Substitutions in a minibinder against thioredoxin

Target, thioredoxin: MEVNDKNFNEEIIESKIPVLIEFWASWCIPCKTIDYLLKELDEEYNGRIKIAKLNIDRNRITPRNYEVTGIPTFLTFKNGEIKEKIVGAQTKQNLIKLIDSVLK

Starting binder, 76 residues: ENLITRLFKYYIPKYQEALDNGESKSTLKKIFKEFLRDVFGLDEQEFETVLEYFGSSPQAILNRMKVFWKQYKKYN

All structures and binding changes described here were computational predictions, not experimental observations.

Variant 1. With E52Q and Y72R, predicted binding got worse than that of the starting design, which remained the baseline (the best design so far). Binder E52, on helix 3, had formed a salt bridge with target R60, while Y72, on helix 4, had only grazed target I29. The variant could not be placed on the target with confidence. It removed a negative charge beside an arginine and added a positive one near a hydrophobic side chain, and either change might have been responsible.

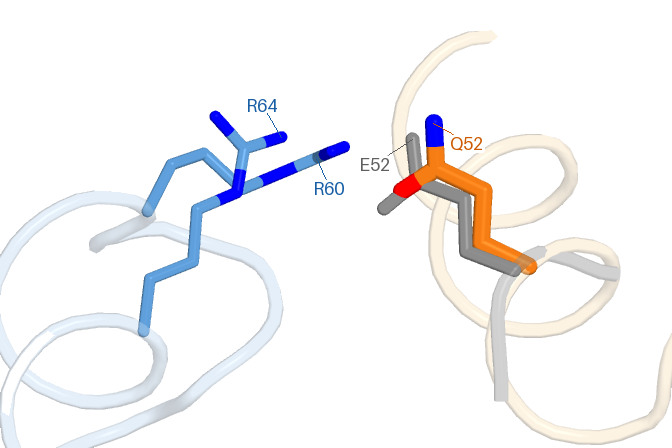
E52Q laid onto the baseline pose near target R60 and R64, with the old side chain gray, the new one orange and target residues blue. Only one of the repeated predictions is pictured each time, with dashes for its possible hydrogen bonds; a bond that most other predictions lack is treated as absent in the text.

Variant 2. E46R and V50P in the binder were expected to lower affinity sharply, and the baseline was kept. Both sites lay on helix 3, where E46 had hydrogen-bonded to target S26 and rested against target D57 despite their like charges, and V50 had packed against target W27. No reliable bound structure emerged. Arginine might have seemed a natural partner for D57, but any benefit could have been masked by the proline, which lacks a backbone NH and tends to break helices.

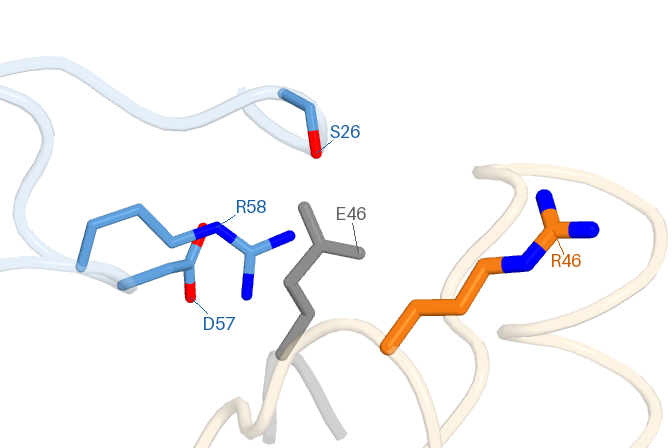
E46R laid onto the baseline pose, with target S26, D57 and R58.

Variant 3. If tested, F40V with Y53I should come out far behind the baseline, so neither was retained. Binder F40, on helix 2, had lain against target W27 and I29, and Y53, on helix 3, against target W27, I56 and T69. The variant's binding position was uncertain. Both substitutions replaced an aromatic ring with a smaller, β-branched side chain, which probably left W27 less well covered and may also have weakened the helices.

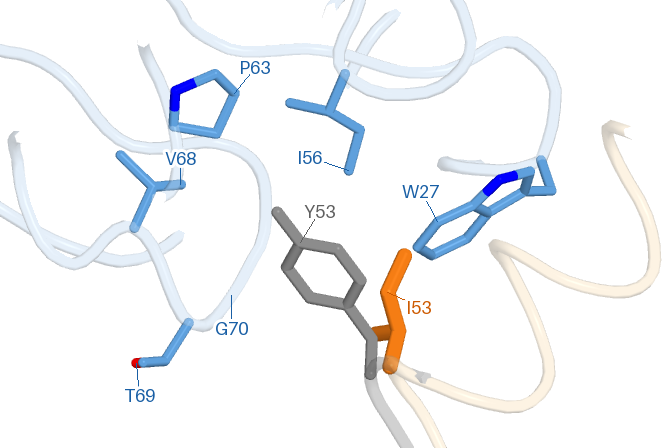
Y53I laid onto the baseline pose among target W27, I56, P63, V68, T69 and G70.

Variant 4. For E46D and Y72F versus the baseline, predicted binding was far worse, and both were dropped. Aspartate kept the charge at binder position 46 but was one methylene shorter, perhaps too short to reach target S26. Phenylalanine kept the ring beside target I29 but lacked the hydroxyl. Both changes looked conservative, yet the modelled complex was unreliable, and this pair alone could not show which mattered.

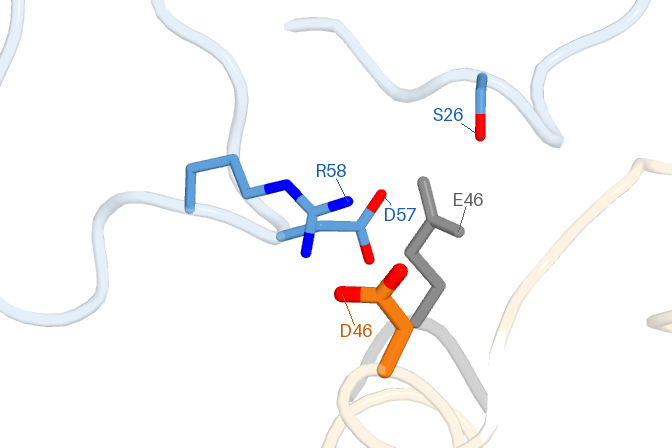
E46D laid onto the baseline pose beside target S26, D57 and R58.

Variant 5. When it came to E52Q alone, predicted binding got much worse, and the baseline stood. Glutamine is close to glutamate in size but cannot form the salt bridge to target R60, and no dependable arrangement of the complex was found. The substitution was therefore harmful without Y72R, although that did not establish the lost charge as the cause.

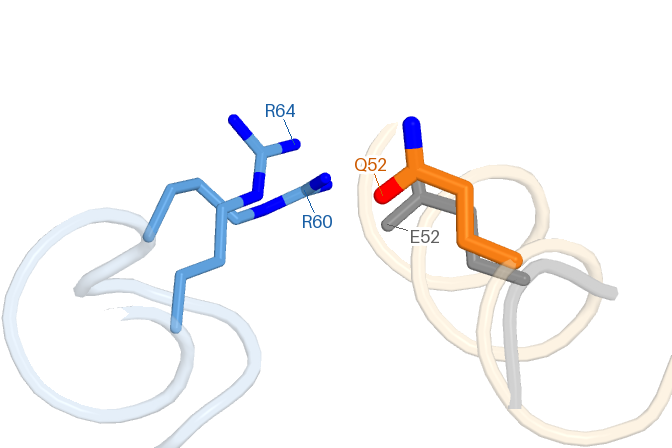
E52Q laid onto the baseline pose, with target R60 and R64.

Variant 6. F54Y and K74I in the binder were expected to raise affinity, and this variant became the baseline. On helix 3, F54 had packed against target W27. Y54 kept that contact and added a hydrogen bond to the backbone of target I71, a polar interaction unavailable to phenylalanine. Position 74, on helix 4, had no persistent target contact as lysine or isoleucine. The new bond was the most visible explanation, but the two substitutions were not tested separately.

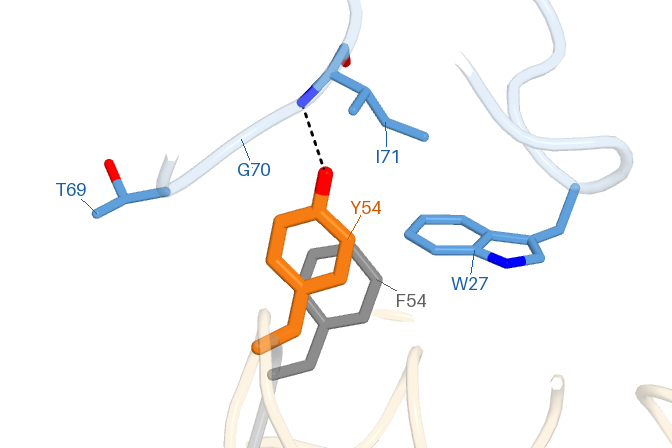
F54Y with target W27, T69, G70 and I71.

Variant 7. Put to the test, E46V should fall far behind the baseline, and E46 was kept. In this baseline, binder E46 formed a salt bridge with target R58 in addition to its hydrogen bond to target S26 and its contact with target D57. Valine could supply neither polar interaction, and the variant had no well-defined binding position. Those interactions apparently outweighed any repulsion from D57, a reading consistent with the earlier arginine and aspartate variants.

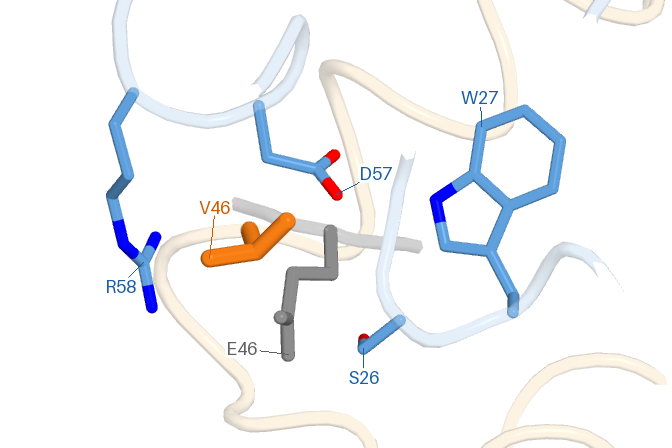
E46V laid onto the baseline pose near target S26, W27, D57 and R58.

Variant 8. Against the baseline, V50S with Y54E gave far worse predicted binding and was discarded. Binder V50 and Y54, one turn apart on helix 3, had both packed against target W27, and Y54 had also bonded to the target I71 backbone. The new contacts could not be read with confidence. A small polar residue and an acid were probably poor replacements for the nonpolar surface against the tryptophan ring, though their separate effects were unknown.

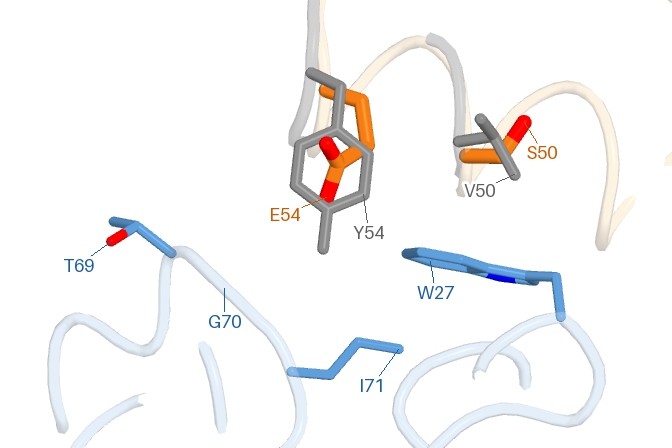
V50S and Y54E with target W27, T69, G70 and I71.

Variant 9. With Q71L, predicted binding got much worse, leaving the baseline unchanged. Binder Q71, on helix 4, had rested against target I29 and P30. Leucine might have been thought to suit those nonpolar neighbors, but it gave no trustworthy bound structure. The site possibly needed a side chain that was unbranched near the backbone and polar at its tip.

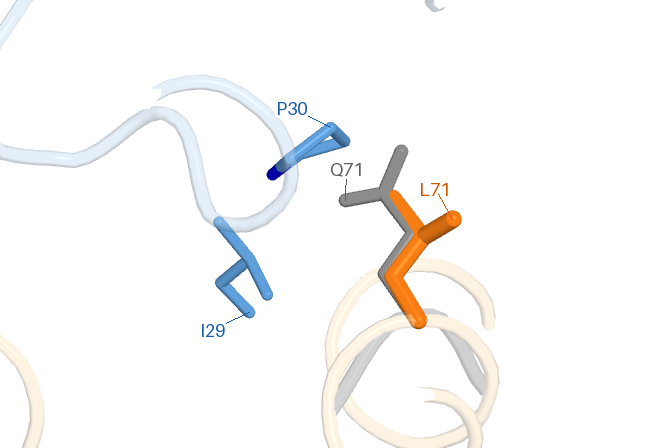
Q71L laid onto the baseline pose beside target I29 and P30.

Variant 10. Q71E in the binder was expected to raise affinity and was carried into the baseline. Like glutamine, E71 packed against target I29 and P30, and it gained no salt bridge or hydrogen bond to the target. The result fitted a preference for glutamine's shape and a polar tip, but the contacts did not explain why the charge helped.

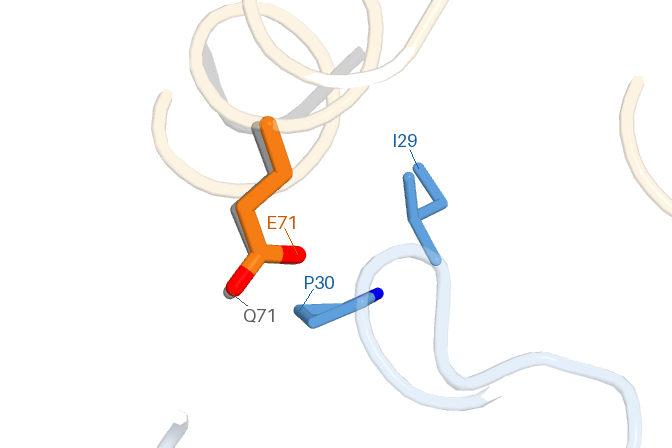
Q71E against target I29 and P30.

Variant 11. If tested alone, Y72F should trail the baseline by a wide margin, so the tyrosine stayed. Binder Y72 had made only marginal contact with target I29, yet removing its hydroxyl left the binding position unresolved. The contacts did not account for so large a loss, and a role within the binder was one possibility. The result also meant that variant 4 could not be blamed on E46D alone.

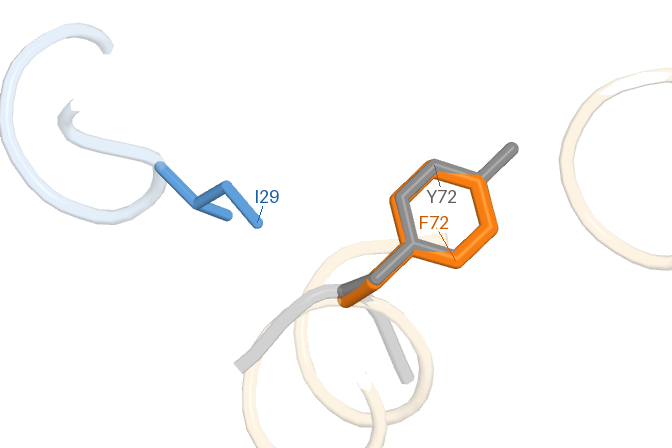
Y72F laid onto the baseline pose near target I29.

Variant 12. For E52L versus the baseline, predicted binding was better, and leucine was carried forward. Binder E52 had by then formed salt bridges with target R60 and R64, whereas L52 only brushed R60. Those bridges were evidently dispensable here, so charge loss alone was an inadequate explanation for E52Q. Leucine favors helices and might have steadied helix 3, but the contacts did not explain the contrast, and the two substitutions were made on different baselines.

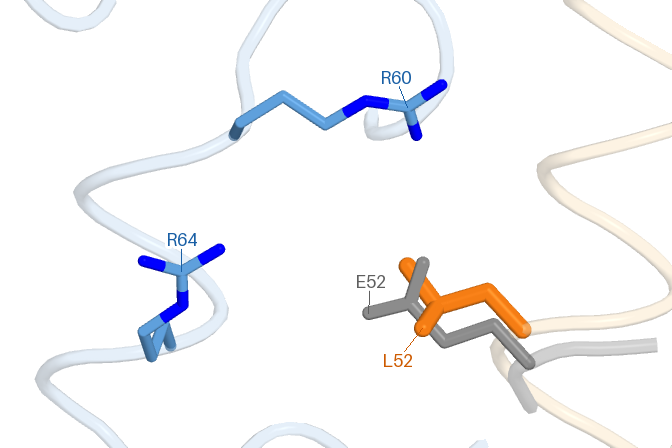
E52L with target R60 and R64.

Variant 13. When it came to E71Y and Y75H, predicted binding got far worse, and neither was kept. On helix 4, binder E71 had packed against target I29 and P30, and Y75 against both of those and target T33. The variant could not be positioned reliably. A bulky ring at 71 may have crowded this patch, or the smaller, more polar histidine at 75 may have covered it less well.

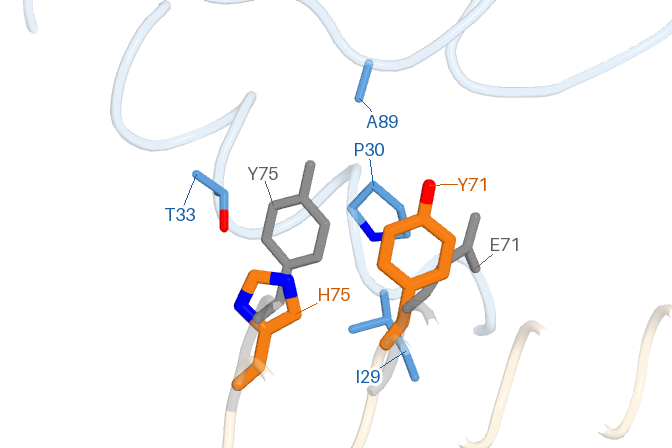
E71Y and Y75H with target I29, P30, T33 and A89.

Variant 14. E17K in the binder was expected to leave affinity essentially intact and was not adopted. Position 17, on helix 1, had no lasting target contact before or after the charge reversal, which probably explained the tolerance.

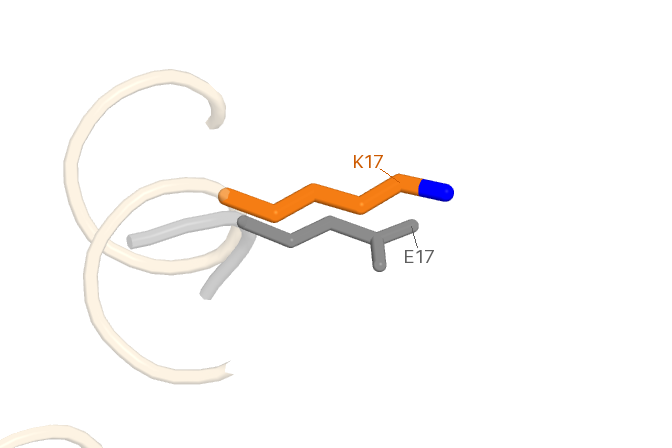
E17K, with no target residue close enough to be drawn.

Variant 15. If tested, L3Y should come out about level with the baseline, which was retained. Neither leucine nor tyrosine at this helix 1 position engaged the target consistently, so the added ring apparently had nothing to contribute to the interface.

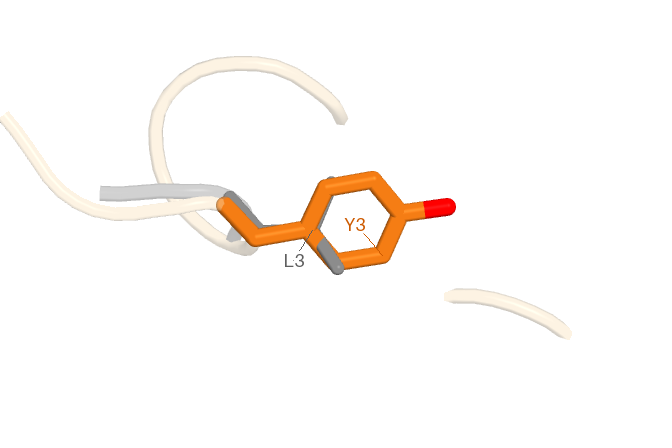
L3Y, with no target residue near enough to appear.

Variant 16. Against the baseline, K25Y with Q45K gave better predicted binding, and both were kept. Binder position 25, on helix 2, made no stable target contact with either residue. On helix 3, Q45 had hydrogen-bonded to the backbone of target D57, whereas K45 only lightly touched target D57 and R60. Lysine might have eased the local negative charge around target D57 and binder E46, but no salt bridge appeared. The contacts left the gain unexplained, and neither substitution could be credited alone.

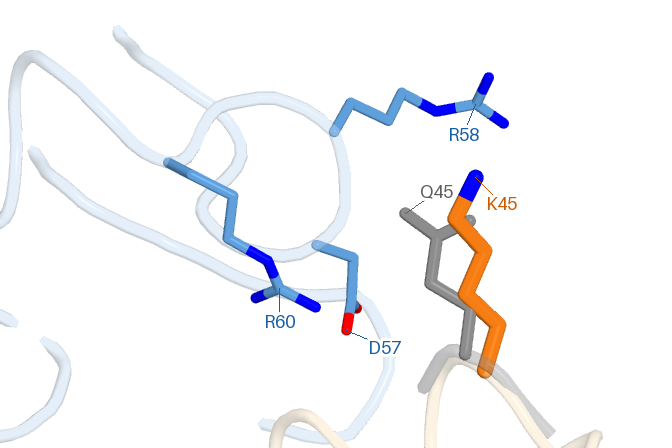
Q45K near target D57, R58 and R60.

Variant 16 was the best design overall, carrying K25Y, Q45K, E52L, F54Y, Q71E and K74I. It was predicted to bind far better than the starting design, with a confidently modelled interface.

Final binder: ENLITRLFKYYIPKYQEALDNGESYSTLKKIFKEFLRDVFGLDEKEFETVLLYYGSSPQAILNRMKVFWKEYKIYN

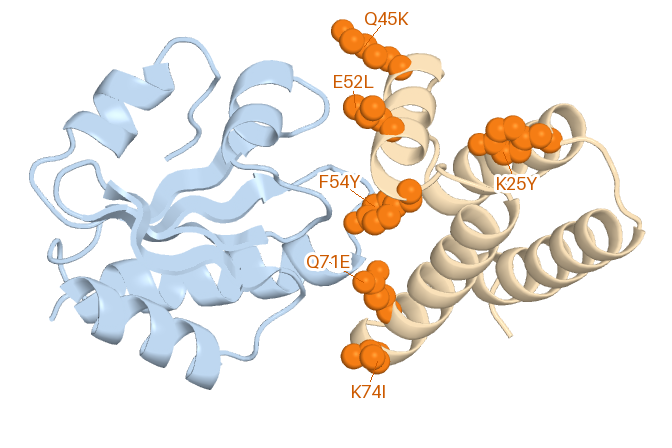
The whole final complex, with the target pale blue, the binder pale orange and side chains that differ from the start shown as orange spheres.

The predictions favored a binder that surrounded target W27 with hydrophobic and aromatic side chains, supplied by F40, L42, V50, Y54 and F68. Binder Y54 also hydrogen-bonded to the target I71 backbone, and Y53 lay against target I56, V68 and T69. Target I29 was covered by binder F40 and F68, along with E71 and Y75, which also met target P30. Glutamate was the preferred residue among those tried at 71, and tyrosine at 72 despite its slight contact.

On the polar side, the predictions favored binder E46, hydrogen-bonded to target S26, and every design that held up retained T49, bonded to target D57 and R60. Leucine was preferred at 52, so a salt bridge to target R60 was not required. The single substitutions to avoid were E46V, E52Q, Q71L and Y72F. Paired substitutions also argued, less directly, against proline in helix 3 and against smaller or more polar side chains around target W27, I29 and P30.